Interviewer: What is the target?

Designer: It is methylated-DNA--[protein]-cysteine S-methyltransferase from Flavobacteriales, a DNA repair protein.

Interviewer: Here is the target sequence: MEKALYKSPLGWIEICTSTNGVTHIHFIDAPSNPPKKTSPFLDLVVQQLDNYFIQQSKTFSFPLDPSGTDFQLEVWRMLHQIPHGTTLPYLKIAQKFGDIKKVRAIASAIAKNPILIAIPCHRVIGSDRSLVGYSGGLERKRKLLELEGFPKQNSLF

And the starting design, a 63-residue minibinder: MNLLLRMLMKLIEQLMKYMKMYMKSKKSGGDNEEAIKEMKQLMEQIIMVMKIMMEQKKEEEEQ

Predicted structure:
């Protein structure tokens, strides 16, 4: 298990890996003593994240190794298919799953996404276009969507 | 090495996807600038991963 820290435009990001791929990408508070050593794989992951934030690339190619139930893994695989610059409502995900009665369970699985950005849970929004939730915070969700080409939602006049 | 090889294979898969999109967009007269930008970035990433893998293989052979 190895870790890297990356200072993104939206705050510090911690990246964790196993021998099988990236296991976690999440936002953290600013570290007091950031590590100076990484691996060649982690350096490439950080570079792809940086390319995403500077809008040089829309895709990620590093292997993912999330842990979860079979249901969670299936939901996260569906999220992985949502293209950069598009969004889907939670209900639409449930329809693609073949069972609209599972929308609450699907929303719970989305909220437990361990690999932010690369598994694009920020691209799932409410039917009314509200942001609903994001483990990195709603302000970060809003900024990720803006970076991908969407106008600000729920603005106050 | 295994992670780097899997990353390389994924990069190649993604490059082939954008090449297909480029050919379809060319036929319909659509905007190709996004596909070209993505293909260029993917090629640069492929070259970088390959250089890292070659350097690791050379170090293993010198051990």
């Amino acid at each position: 298990m190895e870790k890297a820290l990356y200072k993104s435009p939206l705050g510090w990001i911690e990246i964790c890996t196993s021998t099988n791929g990236v296991t976690h990408i999440h936002f953290i508070d600013a570290p007091s003593n950031p590590p100076k050593k990484t691996s060649p794989f982690l350096d490439l992951v950080v570079q792809q994240l940086d390319n995403y934030f500077i809008q040089q690339s829309k895709t990620f190619s590093f292997p993912l190794d999330p842990s979860g139930t079979d249901f969670q893994l299936e939901v996260w695989r569906m999220l992985h298919q949502i293209p950069h610059g598009t969004t889907l409502p939670y209900l639409k995900i449930a329809q693609k799953f073949g069972d609209i009665k599972k929308v609450r369970a699907i929303a719970s699985a989305i909220a437990k996404n361990p690999i932010l950005i690369a598994i694009p849970c920020h691209r799932v929004i409410g039917s009314d276009r509200s942001l609903v939730g994001y483990s990195g915070g709603l302000e970060r969700k809003r900024k990720l969507l803006e970076l991908e080409g969407f106008p600000k939602q729920n603005s106050l006049f | 090495m295994n992670l780097l090889l899997r990353m390389l294979m994924k990069l190649i898969e993604q490059l082939m996807k954008y090449m297909k999109m480029y050919m379809k967009s060319k036929k319909s007269g659509g905007d190709n600038e996004e596909a070209i930008k993505e293909m260029k970035q993917l090629m640069e990433q492929i070259i970088m991963v390959m250089k890292i893998m070659m350097e690791q293989k050379k170090e293993e052979e010198e051990q």

Where does it sit?

Designer: Two binder helices lie against a target helix spanning Pro40 to Asn51, a loop from Gln55 to Pro63, and a turn at Thr19 and Asn20. Every structure and effect here is a prediction, with no binding measurements behind it.

Interviewer: The first step changes the binder's Leu11 to Ala, Gln41 to Met and Gln56 to Glu. What happens?

Designer: Leu11, in helix 1, rests on target Ser61. In helix 2, Gln41 lies against the target's Gln56, while the binder's own Gln56 grazes target Pro40. The combination is predicted to weaken binding. No reliable placement emerges, and no single replacement can be blamed.

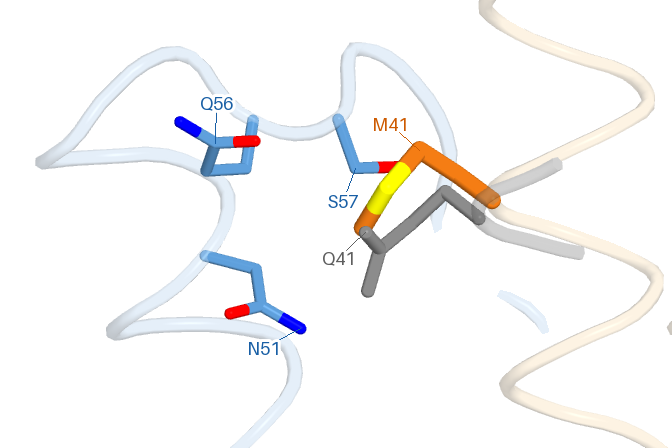
Binder Gln41 to Met near target Asn51, Gln56 and Ser57, with the old side chain gray, the new one orange and target residues blue. Dashes in these pictures mark polar contacts in a single prediction; the discussion ignores those that don't recur across predictions.

Interviewer: How about Arg6 to Lys, Gln45 to Glu and Gln56 to Glu?

Designer: Arg6, in helix 1, hydrogen-bonds to the target's Asn20 backbone and leans on Pro63. Gln45, in helix 2, bonds to target Gln48, and Gln56 skims Pro40. This set is computed to be unfavorable. Both hydrogen bonds disappear, though their separate importance is unclear.

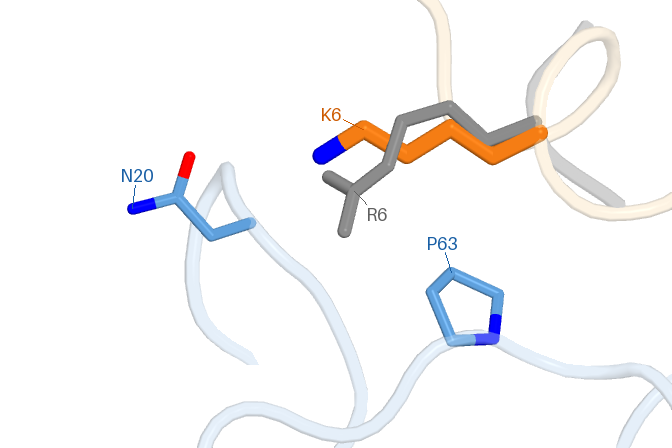
Arg6 to Lys beside target Asn20 and Pro63.

Interviewer: And Gln14 to Arg alone?

Designer: Gln14 reaches from helix 1 to hydrogen-bond with the target's Phe60 backbone. Arginine is predicted to weaken binding greatly, leaving the docking uncertain. Its long, charged side chain probably fits poorly so close to the loop.

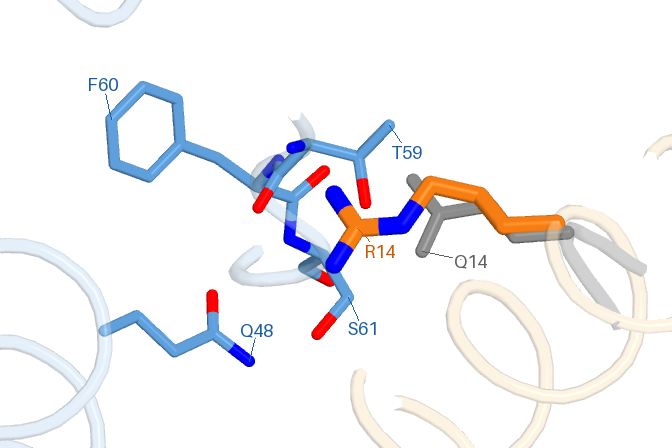
Gln14 to Arg, overlaid on the earlier pose, with target Gln48, Thr59, Phe60 and Ser61.

Interviewer: What does Leu3 to Glu do?

Designer: Leu3, near the start of helix 1, nestles among target Thr19, Asn20, Phe41 and Pro63. The replacement is computed to be strongly unfavorable, with no dependable pose. Burying a charge against the phenylalanine and proline rings is likely costly.

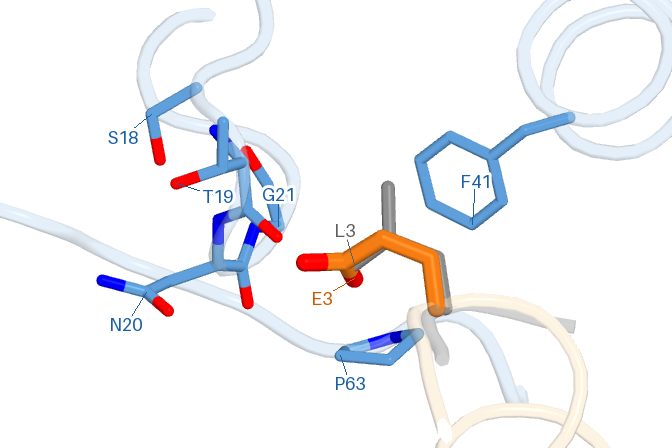
Leu3 to Glu, overlaid on the earlier pose, among target Thr19, Asn20, Phe41 and Pro63.

Interviewer: Take Leu3 to Gly, Glu34 to Arg and Gln41 to Met.

Designer: Leu3 fills that niche, Glu34 in helix 2 forms a salt bridge with target Lys58, and Gln41 meets target Gln56. Together these are predicted to weaken binding sharply, and the placement is again unresolved. Glycine would empty the niche and arginine would face a like charge, so either could contribute.

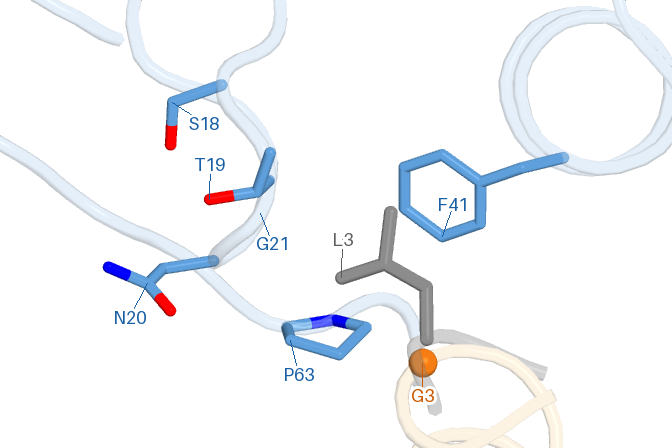
Leu3 to Gly, overlaid on the earlier pose, near target Thr19, Asn20, Phe41 and Pro63.

Interviewer: What about Arg6 to Lys by itself?

Designer: Arg6 contacts the target's Asn20 backbone and Pro63. Predicted binding is about unchanged. Lysine keeps the proline contact but loses the hydrogen bond, which therefore seems dispensable. The second step's setback probably involved its other replacements.

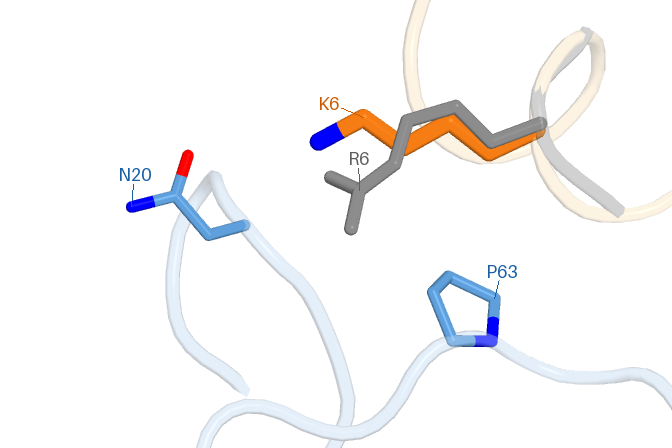
Arg6 to Lys with target Asn20 and Pro63.

Interviewer: Next come Lys10 to Asn, Glu38 to Gln and Gln45 to Glu.

Designer: Lys10, in helix 1, lies on target Ser61. In helix 2, Glu38 lies on target Lys58 and Gln45 bonds to target Gln48. The trio is predicted to strengthen binding, and all three carry forward into the current lead.

Asn10 hydrogen-bonds to the target's Ser61 backbone, Gln38 to its Gln56 and Lys58 backbone, and Glu45 to its Asn51. Binder Gln14 also gains a bond to target Thr59. Amides can donate hydrogen bonds to exposed backbone carbonyls, which glutamate normally cannot. That may explain the gain, but the credit belongs to the group.

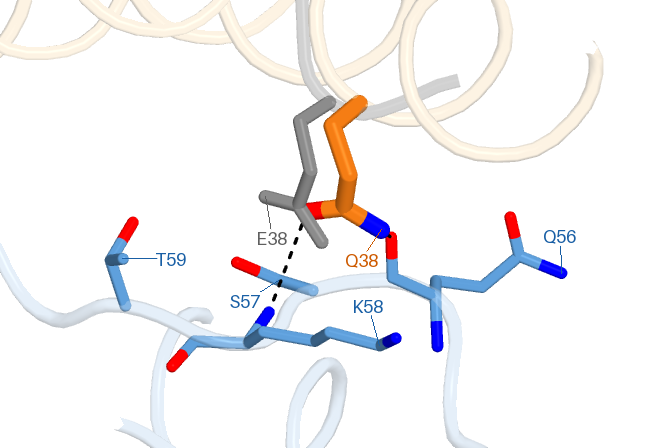
Glu38 to Gln beside target Gln56, Ser57, Lys58 and Thr59.

Interviewer: From there, Leu4 to Thr, Arg6 to Lys and Asn10 to His?

Designer: All lie in helix 1, with Leu4 against target Phe41, Arg6 at Asn20 and Pro63, and Asn10 bonded to Ser61. The result is computed to be very unfavorable. His10 retains the backbone bond, but Thr4 leaves Phe41, Lys6 lacks the Asn20 bond, and binder Leu3 slips off Pro63. Reduced nonpolar packing is a plausible cause, as is histidine's bulk.

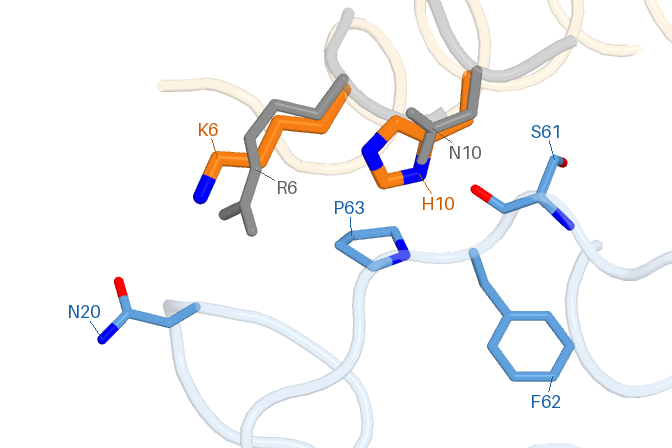
Asn10 to His and Arg6 to Lys, with target Asn20, Ser61, Phe62 and Pro63.

Interviewer: Consider Arg6 to Thr, Gln41 to Ser and Gln56 to Trp.

Designer: Arg6 spans target Asn20 and Pro63, Gln41 rests on target Gln56, and the binder's Gln56 brushes Pro40. These are predicted to weaken binding substantially. Thr6 keeps only the proline, Ser41 hardly reaches the loop, Trp56 finds no lasting partner, and Leu3 again leaves Pro63. The shorter side chains may leave the interface underfilled.

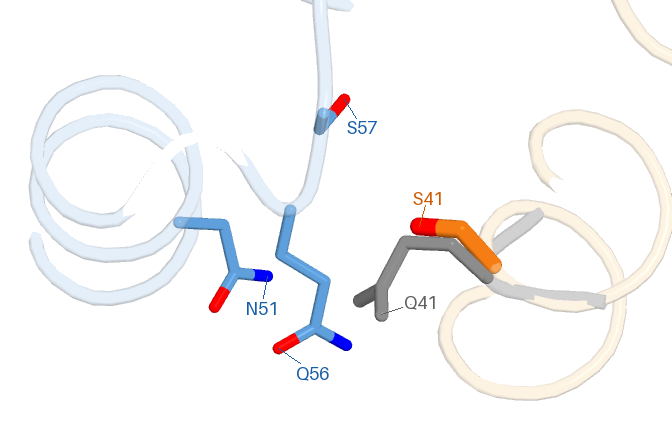
Gln41 to Ser near target Asn51, Gln56 and Ser57.

Interviewer: And Met7 to Ser, Leu11 to Thr and Lys37 to Tyr?

Designer: Met7, in helix 1, is wedged among target Phe41, Leu44, Gln48, Ser61 and Phe62. Leu11 covers Ser61, and Lys37 in helix 2 bonds to the target's Gln55 backbone. The step is computed to be heavily unfavorable. Ser7 and Thr11 both hydrogen-bond to Ser61, but methionine's broad packing is gone and Tyr37 loses the Gln55 bond. The new polar contacts apparently cannot make up for this.

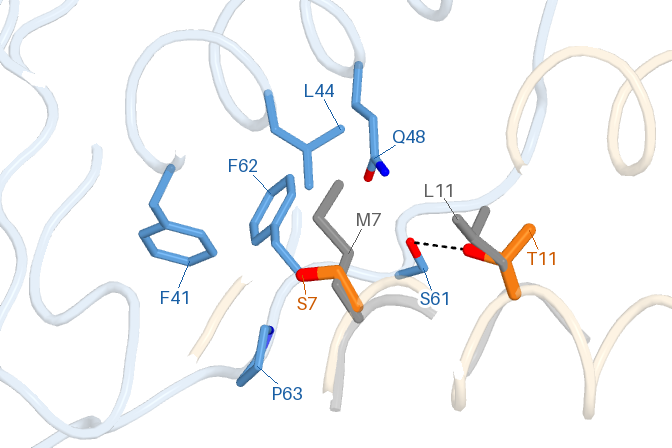
Met7 to Ser and Leu11 to Thr, with target Phe41, Leu44, Gln48, Ser61, Phe62 and Pro63.

Interviewer: How does Gln14 to Asn fare?

Designer: In the current lead, Gln14 bonds to target Thr59 and the Phe60 backbone. Asparagine is computed to be favorable and joins the current lead. It keeps the backbone bond and now packs against Thr59 instead of bonding to it. Given arginine's result, a compact amide seems to suit this spot, perhaps because it has less flexibility to lose.

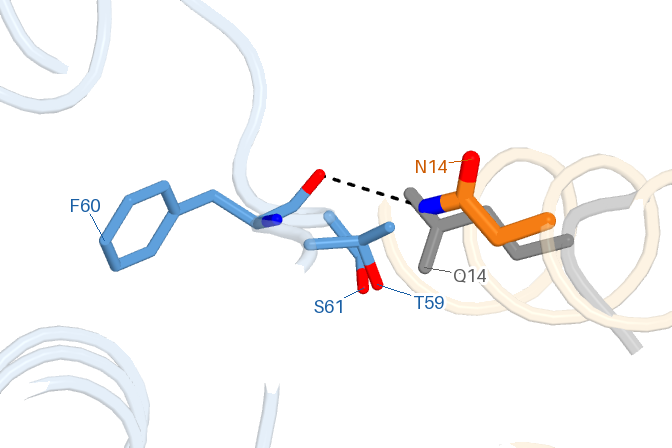
Gln14 to Asn beside target Thr59, Phe60 and Ser61.

Interviewer: With that in place, Arg6 to Lys?

Designer: Arg6 still touches target Asn20 and Pro63. The replacement is computed to be roughly neutral and is not kept. Lysine stays on Pro63, while the Asn20 bond and Leu3's contact with Pro63 both go, suggesting neither is essential.

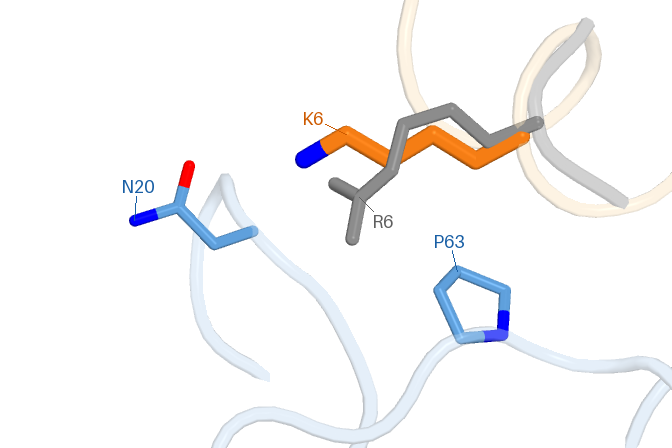
Arg6 to Lys next to target Asn20 and Pro63.

Interviewer: What of Glu13 to Met?

Designer: Glu13, in helix 1, has no persistent target contact. Predicted binding hardly moves, so the current lead stands. Methionine finds no partner either, probably explaining the indifference.

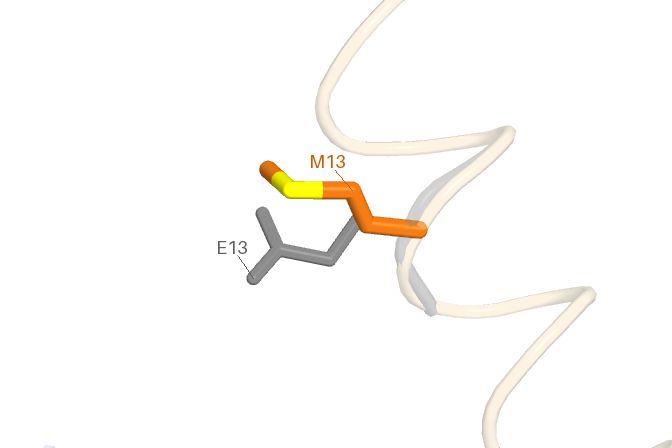
Glu13 to Met, with no target residue close enough to show.

Interviewer: And Asn2 to Thr?

Designer: Asn2, at the tip of helix 1, also lacks a steady partner. This is predicted to leave binding much as it is, and Asn2 stays. Threonine remains off the interface. Binder Met48 loses contact with target Gln47, apparently at little cost.

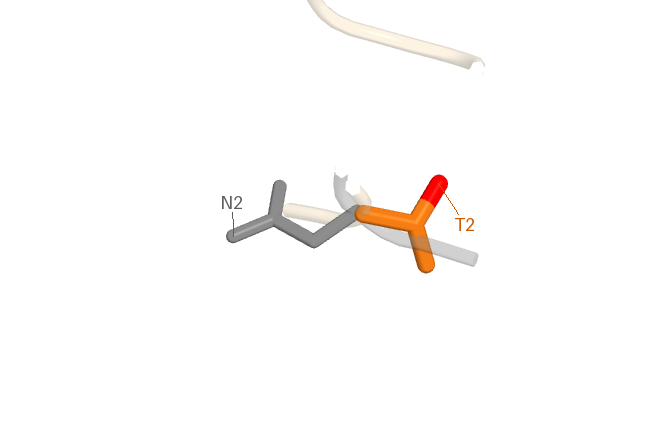
Asn2 to Thr, with no target residue near enough to draw.

Interviewer: Now Leu11 to Glu, Glu34 to Leu and Ile52 to Ala.

Designer: Leu11 covers target Ser61, Glu34 pairs with target Lys58, and Ile52 in helix 2 presses on target Leu44. The changes are predicted to weaken binding. Glu11 gains hydrogen bonds to target Gln48 and Ser61, but the salt bridge goes and Ala52 scarcely reaches Leu44. Binder Val49 also leaves Leu44, and Glu45 loses its bonds. Those losses probably outweigh the gains.

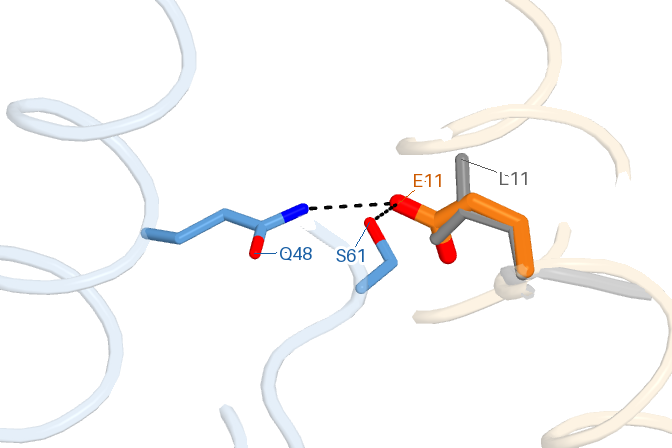
Leu11 to Glu with target Gln48 and Ser61.

Interviewer: What follows from Leu4 to Met, Gln41 to Glu and Glu45 to Phe?

Designer: Leu4 now only grazes target Phe41 and Leu44, Gln41 lies on target Gln56, and Glu45 bonds to target Gln48 and Asn51. The computed effect is markedly unfavorable, with no trustworthy pose. Phenylalanine cannot supply those hydrogen bonds, though its share of the damage is unknown.

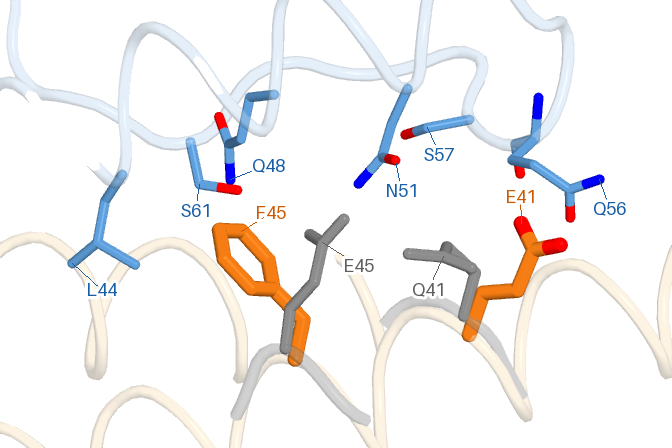
Glu45 to Phe and Gln41 to Glu, overlaid on the earlier pose, near target Gln48, Asn51, Gln56 and Ser57.

Interviewer: Which design is best overall?

Designer: The one carrying Lys10 to Asn, Gln14 to Asn, Glu38 to Gln and Gln45 to Glu. It is predicted to strengthen binding greatly over the start, with a confidently modelled interface.

Its sequence is: MNLLLRMLMNLIENLMKYMKMYMKSKKSGGDNEEAIKQMKQLMEEIIMVMKIMMEQKKEEEEQ

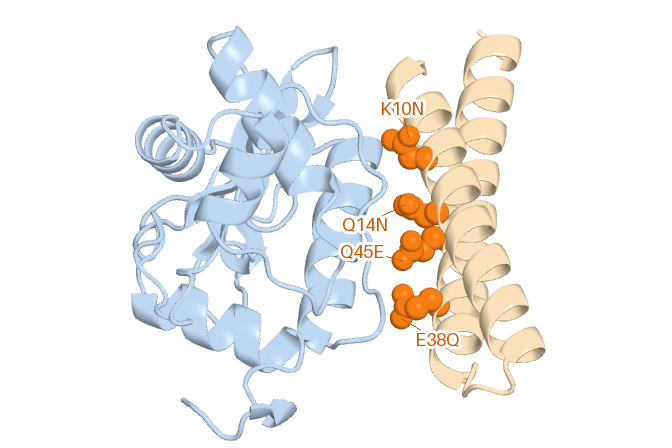
The final complex, with the target pale blue, the binder pale orange and side chains that differ from the start as orange spheres.

Interviewer: So what does this target want from a binder?

Designer: The predictions favor nonpolar side chains over the target's Phe41, Leu44 and Phe62 patch, supplied by binder Leu3, Met7, Met48, Val49 and Ile52. Along the target loop from Gln56 to Ser61, they favor amides that bond to backbone: binder Asn10, Asn14 and Gln38. Binder Glu34 pairs with target Lys58, Lys37 with the Gln55 backbone, and Glu45 with Gln48 and Asn51. Binder position 6 accepts arginine or lysine, and positions 2 and 13 appear tolerant.

The clearest things to avoid are glutamate at binder position 3 and arginine at 14. Shrinking Met7 or Ile52, or replacing Leu11 or Gln41, also looks risky, though that evidence comes only from combined replacements.